The nanobody covers a largely helical surface of a putative acyl carrier protein from Frankia, where exposed hydrophobic side chains lie beside a serine and a group of acidic residues. All structures and binding effects described here are predicted by computation, and none is measured.

Target sequence: MTTDADILRQITEIVARELAVPAESLAADTDLRAIEGADSVRLLRVVARVEQTWDVELDDEDVFTVSSVSELAAVVGTALQVKAA

Starting nanobody: EVKLVESGGGLVQPGGSLRLSCAASGGISNTLLAGWYRQTPGKQRDLVADIWGNGIINYGDSVKGRFTISRDNTKNTVYLQMNSLKPEDTAVYYCARVYRGYDGGRNVYLEYWGQGTQVTVSS

Here is the predicted structure of the unmutated complex.
């Protein structure tokens, strides 16, 4: 059973890896598009890894608008609930 | 096979202008992102400008007000108009595109990069 806290933690680690920043520099509300060294291609790499990690498919609108670790975690959580239903 | 070809780079004096083009070949649908990045030796690649599939545009802080990204979907081409060029704009400029594709019924993200075009701003 994946919990919201586990999702948040793992997404934080994915972001840290793909954006090459320390995980401890990231807060749940950190704007992913404003992180030094971040760009839209690297953000899409984060999204790709998230889809792979939880075997989910995010809608284009969610991909276009997500801007924080917490938002991405919420979108993943919703996708997992729909998948389980 | 998708192939990206950049053009329009070169040598220009400070205050000058250049227009970069990035043409894509191959059947391309489901474009998520097209953009321009630049890199100097020994430094990380920096965002210059990008445009998302829904039309949202972003610029790097150092180029806002001077550079404009645009696209012509009928020509499958993305442009970067660079005005008021400065020596610090000197770099290799890369075009990038990210597409949503499907492999065995599963979403995949397909990332393509051009070969790079040199822009040099010098007196």
């Amino acid at each position: 059973m994946t919990t919201d806290a586990d999702i948040l933690r793992q997404i934080t680690e994915i972001v840290a890896r793909e954006l090459a920043v320390p995980a401890e520099s990231l807060a749940a509300d950190t704007d992913l598009r404003a992180i030094e060294g971040a760009d839209s291609v690297r953000l899409l790499r984060v999204v790709a890894r998230v889809e792979q990690t939880w075997d989910v498919e995010l809608d284009d609108e969610d991909v276009f608008t997500v801007s924080s670790v917490s938002e991405l975690a919420a979108v993943v959580g919703t996708a997992l609930q729909v998948k389980a239903a | 096979e998708v192939k990206l070809v950049e053009s329009g780079g070169g040598l220009v004096q400070p205050g000058g202008s250049l227009r970069l083009s990035c043409a894509a070949s191959g059947g391309i649908s489901n474009t998520l992102l097209a953009g321009w990045y630049r890199q100097t030796p020994g430094k990380q690649r920096d965002l210059v400008a990008d445009i998302w599939g829904n039309g949202i545009i972003n610029y790097g802080d150092s180029v806002k007000g001077r550079f404009t990204i645009s696209r012509d979907n009928t020509k499958n081409t993305v442009y970067l108009q660079m005005n008021s060029l400065k020596p610090e704009d000197t770099a290799v400029y890369y075009c990038a595109r990210v597409y949503r594709g499907y492999d065995g019924g599963r979403n995949v993200y397909l990332e393509y990069w051009g070969q790079g075009t040199q822009v040099t701003v010098s007196s």

Numbering is sequential along each chain and follows no antibody scheme. Each trial modifies the current lead, initially the starting nanobody, and its mutations are carried forward only where stated.

## Trial 1

V98E+G105Q ranks worse than the starting design. In CDR3, E98 still rests against target L44, as valine does, while position 105 makes no lasting contact in either form. The likely cost is a carboxylate placed against a hydrophobic side chain, although the mutations are not separated.

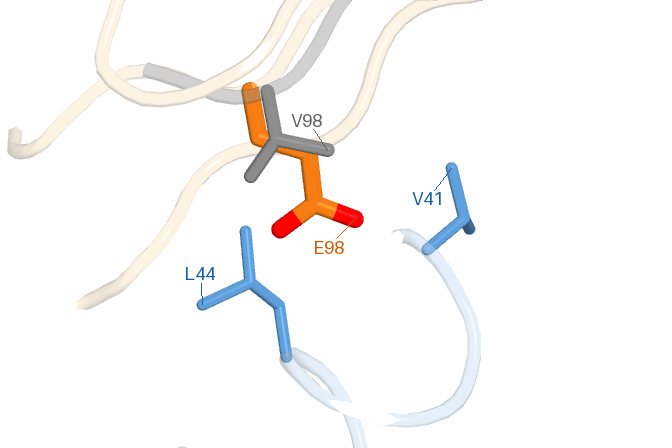
V98E beside target V41 and L44, with the old side chain gray, the new one orange and target residues blue. Each close-up shows one of several predicted models, with close polar atoms joined by dashes; the text follows the consensus of the predictions, so the two can differ.

## Trial 2

With G53A+D103R, the modelled interface improves, and this variant becomes the current lead. Binder position 53 only grazes target F64 before and after, and position 103 has no steady partner. Elsewhere, binder L32 gains target L44, W52 exchanges target L43 for V63, and Y109 loses target E51. These mixed changes do not clearly explain the gain.

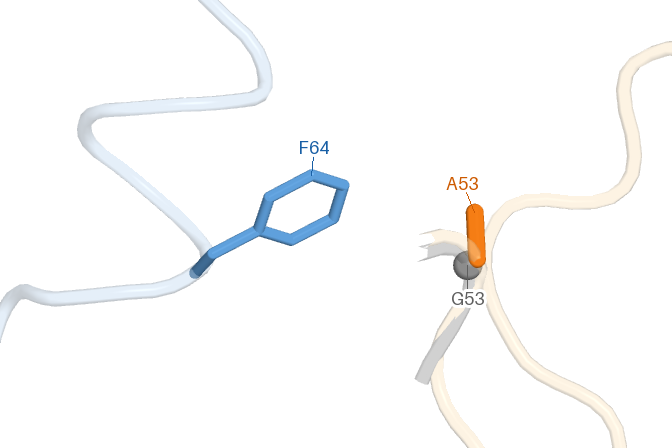
G53A beside target F64.

## Trial 3

Predicted affinity decreases sharply with V98I+R100Y, and no reliable complex is obtained. In the current lead, binder V98 contacts target L44, while R100 forms salt bridges with target E51 and D60 and a hydrogen bond to the L58 backbone. Tyrosine cannot supply that positive charge, a plausible cause, though I98 may contribute.

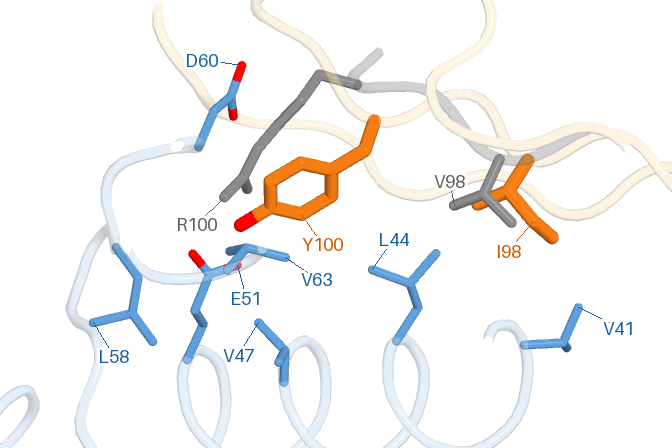
R100Y and V98I, with target residues including L44, E51, L58 and D60.

## Trial 4

D50N+N58T ranks far worse. Binder N50 retains aspartate's hydrogen bond to target S40, T58 gives up a marginal contact with that serine, and W52 loses target V63. Such small changes hardly explain so large an effect, though the charge of D50 may matter.

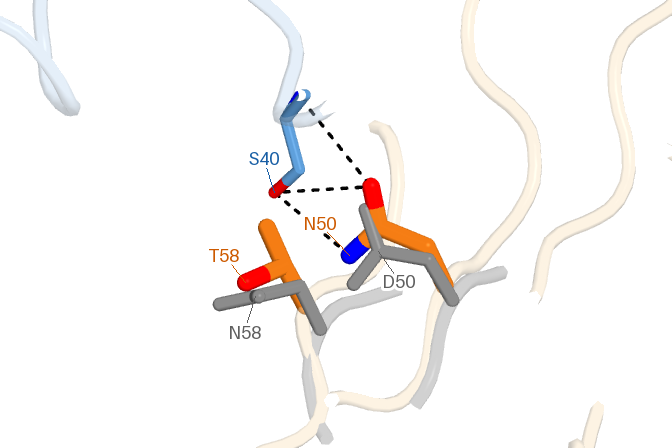
D50N and N58T near target S40.

## Trial 5

G101V+N107S is predicted to be neutral, leaving the current lead in place. Binder position 101 remains without a steady partner, while S107 replaces asparagine's packing against target E57 with a backbone hydrogen bond. Binder Y102 and Y109 gain contacts with target E57 and E51, respectively, but W52 loses target V63.

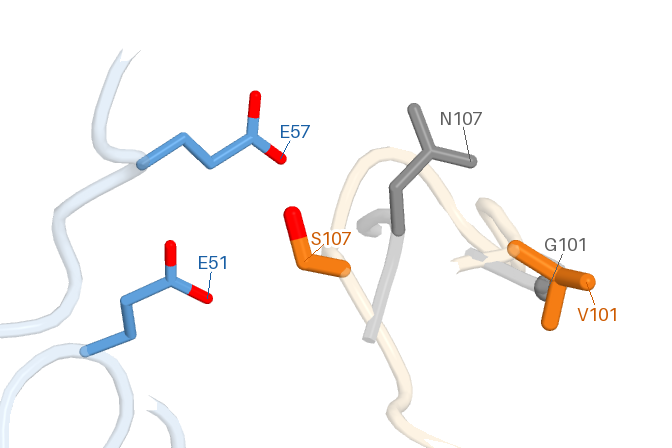
N107S and G101V with target E51 and E57.

## Trial 6

The modelled interface deteriorates with D50S+W52K. Both original CDR2 residues hydrogen-bond to target S40, and the broad indole of W52 also covers target L44, V63 and F64. S50 scarcely reaches the serine, and K52 engages only F64, suggesting that a slender lysine cannot replace the ring. Binder R100 also loses its salt bridge to target E51.

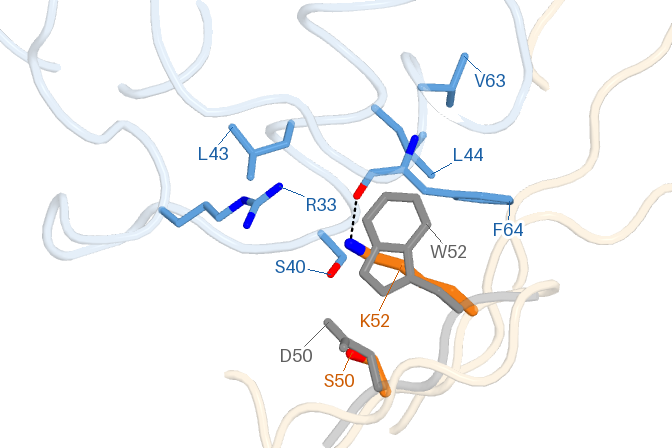
W52K and D50S, with target residues including S40, L44, V63 and F64.

## Trial 7

Predicted affinity increases with I28T+N107S, and both mutations are kept. Binder position 28 has no steady contact before or after. S107 stays against target E57 and adds a hydrogen bond to E51, while binder R100 and Y102 both gain interactions with E57. The small serine may let CDR3 settle against this acidic patch. However, N107S is predicted to be neutral alongside G101V, so it cannot take sole credit.

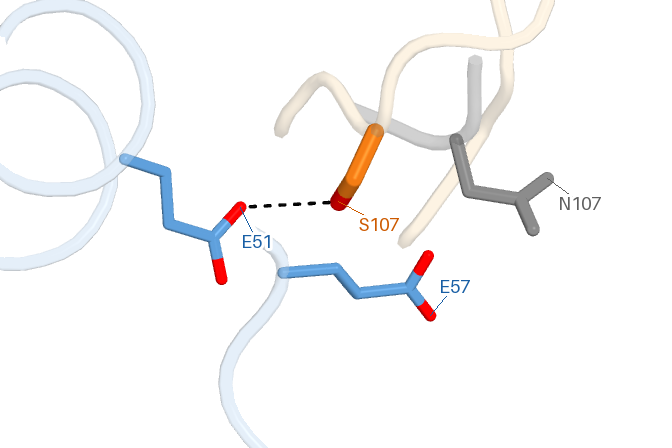
N107S with target E51 and E57.

## Trial 8

D50Y+Y109F is predicted to be strongly deleterious. Binder Y50 touches target S40, but the hydrogen bonds from positions 50 and 52 to that serine disappear, while Y37 gains one. F109 keeps target L44, V47 and A48 but, lacking the hydroxyl, loses E51. Binder S107 also loses its bond to E51, and R100 its salt bridge to target E57. Polar losses at either site could be responsible.

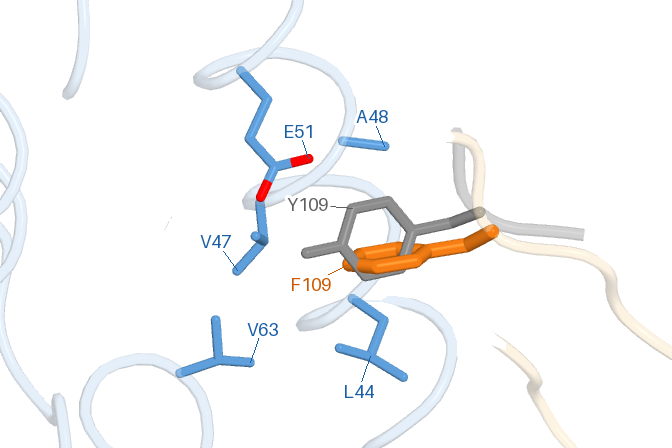
Y109F, with target residues including L44, V47, A48 and E51.

## Trial 9

L33I+W52V ranks worse than the current lead. Binder I33 preserves leucine's contacts with target S40, V41 and L44 and adds F64. V52, however, touches only F64, giving up tryptophan's hydrogen bond to S40 and its packing there and on L44. Loss of the indole seems the likelier cause.

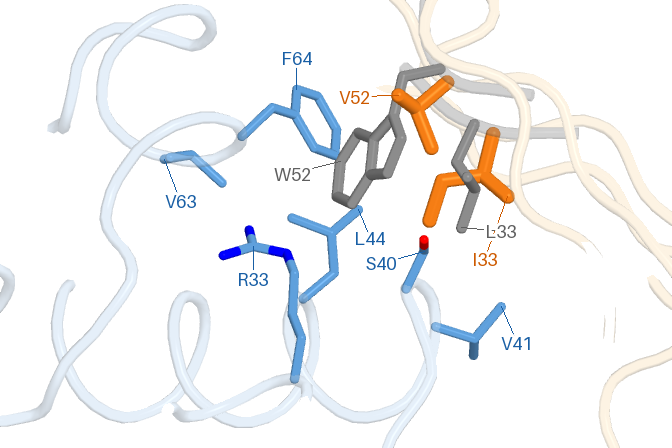
L33I and W52V, with target residues including S40, V41, L44 and F64.

## Trial 10

With N54M+R100N, the modelled interface deteriorates markedly. Binder position 54 shifts from target F64 to E61. The short, neutral N100 merely brushes target D60, whereas arginine pairs with E51, E57 and D60 and bonds to the L58 backbone. Losing this network probably accounts for much of the decline.

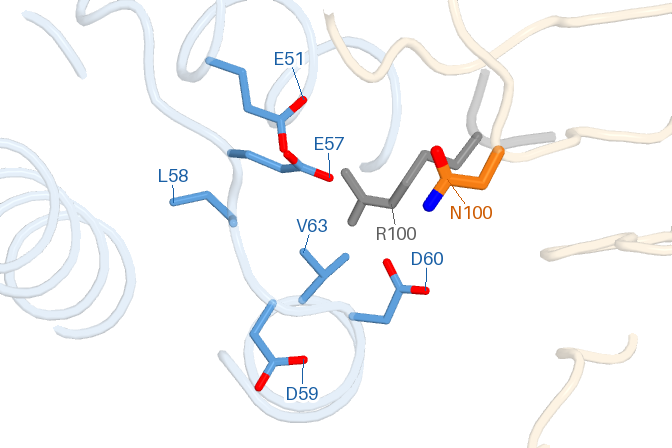
R100N, with target residues including E51, E57, L58 and D60.

## Trial 11

L32W+D50N ranks far worse, and the nanobody cannot be placed with confidence. In the current lead, binder L32 lies against target F64 and D50 bonds to target S40. Tryptophan may be too bulky here, but D50N also appears in the large decline of trial 4, so either could be responsible.

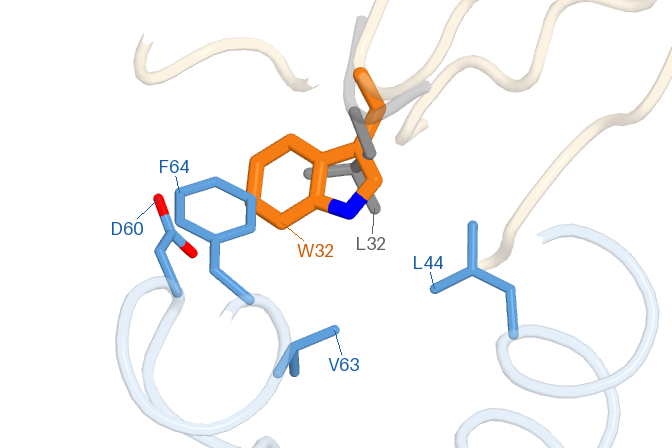
L32W with target L44, D60, V63 and F64.

## Trial 12

V98I+G101I decreases predicted affinity. Binder I98 reaches target V41 as well as L44, and position 101 still has no steady contact. Meanwhile, binder R100 and Y102 lose polar interactions with target E57, and S107 with target E51. The added bulk may displace CDR3 from the acidic patch.

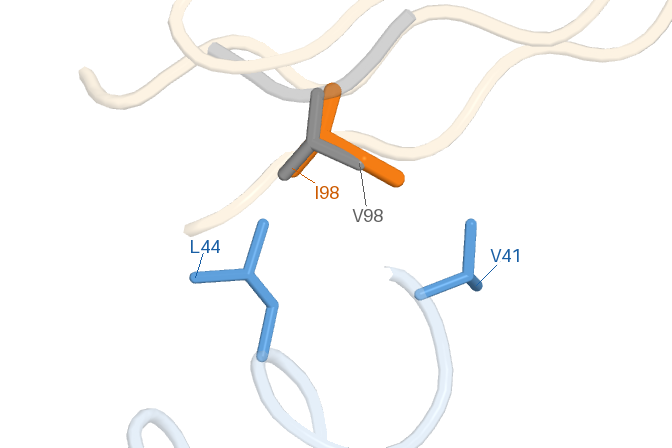
V98I beside target V41 and L44.

## Trial 13

R100T+Y109S is predicted to be highly deleterious and yields no dependable binding geometry. The pair removes both arginine's salt bridges and the ring covering target L44, V47, A48 and E51. Two short polar side chains presumably replace neither the charge nor the packing.

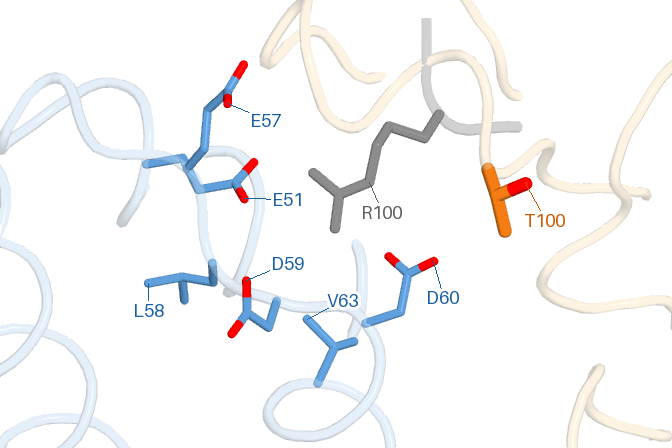
R100T, with target residues including E51, E57 and D60.

## Trial 14

L33R+Y102L ranks far worse, leaving the bound arrangement uncertain. Arginine introduces charge where binder L33 meets target S40, V41 and L44, and leucine cannot reproduce the hydrogen bond from Y102 to target E57. Either mismatch could explain the result.

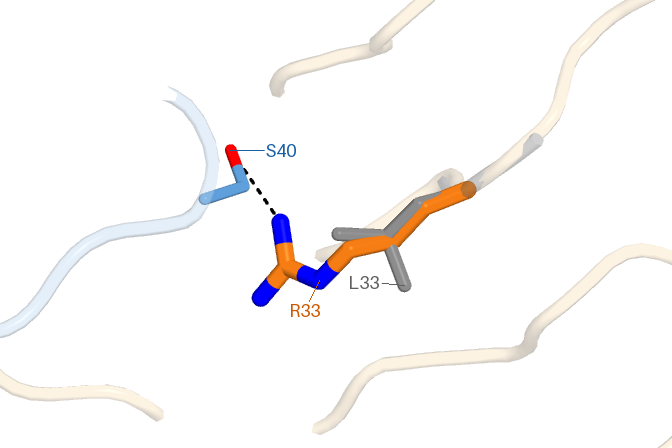
L33R near target S40, with the old binder superimposed on the new pose.

## Trial 15

Y109I+E111F is predicted to be beneficial, and both mutations enter the current lead. Binder I109 keeps target V47 and A48 but relinquishes L44 and E51. F111 trades glutamate's salt bridge with target R45 for packing across V41, L44, R45 and A48. Binder L32 gains target L44 and Y37 bonds to the target V41 backbone, while S107 loses its bond to E51. Broader hydrophobic coverage of the helix appears to outweigh the polar losses.

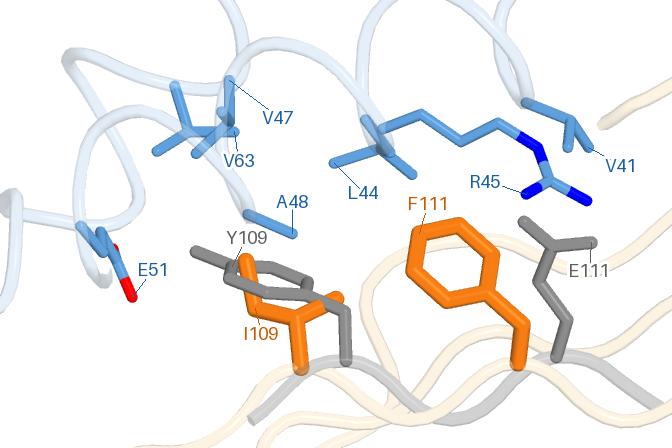
Y109I and E111F, with target residues including V41, L44, R45, V47 and A48.

## Trial 16

Predicted affinity decreases steeply with R100N+I109L. Binder L109 adds target L44 to its contacts, but N100 offers only a hydrogen bond to target D60 in place of salt bridges to E51 and D60. Binder Y102 also loses target E57. As in trial 10, the missing arginine is the more plausible cause.

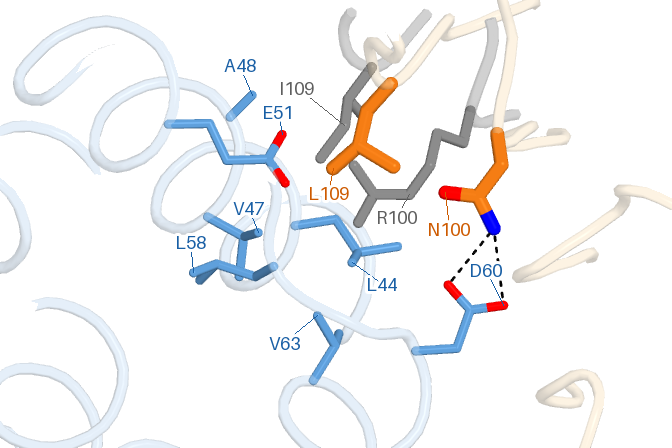
I109L and R100N, with target residues including L44, V47, A48, E51 and D60.

## The resulting design and the target's preferences

The best design comes from trial 15 and carries I28T+G53A+D103R+N107S+Y109I+E111F. It ranks far better than the starting nanobody, and its interface is predicted with confidence.

Final sequence: EVKLVESGGGLVQPGGSLRLSCAASGGTSNTLLAGWYRQTPGKQRDLVADIWANGIINYGDSVKGRFTISRDNTKNTVYLQMNSLKPEDTAVYYCARVYRGYRGGRSVILFYWGQGTQVTVSS

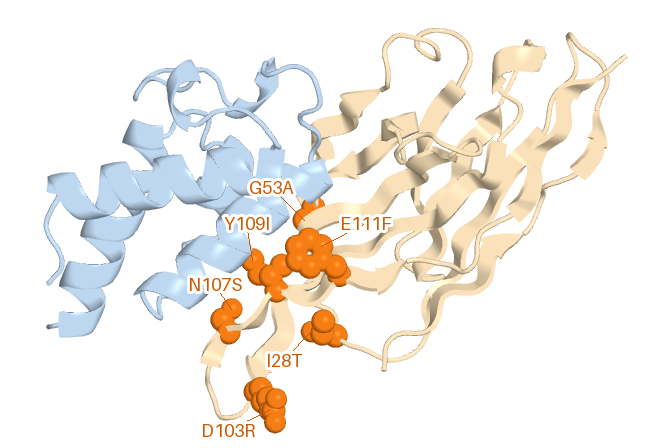
The final complex, with the target pale blue, the binder pale orange and side chains that differ from the start as orange spheres.

The predictions favor hydrophobic coverage of target V41, L44, V47, A48 and F64, supplied by aliphatic binder residues L32, L33, V98 and I109 and aromatic Y37, W52, F111 and W113. At target S40, they favor hydrogen bonds from binder D50 and W52. At the acidic patch of target E51, E57 and D60, they favor a long, positive side chain, binder R100, accompanied by Y102 and S107.

Because mutations come in pairs, preferences at single positions remain inferences. Nevertheless, every variant replacing binder D50, W52, V98 or R100 ranks worse, and far worse in the case of R100. The predictions therefore favor keeping these four residues and avoiding charge at binder positions 33 and 98, which face the hydrophobic side of the target helix.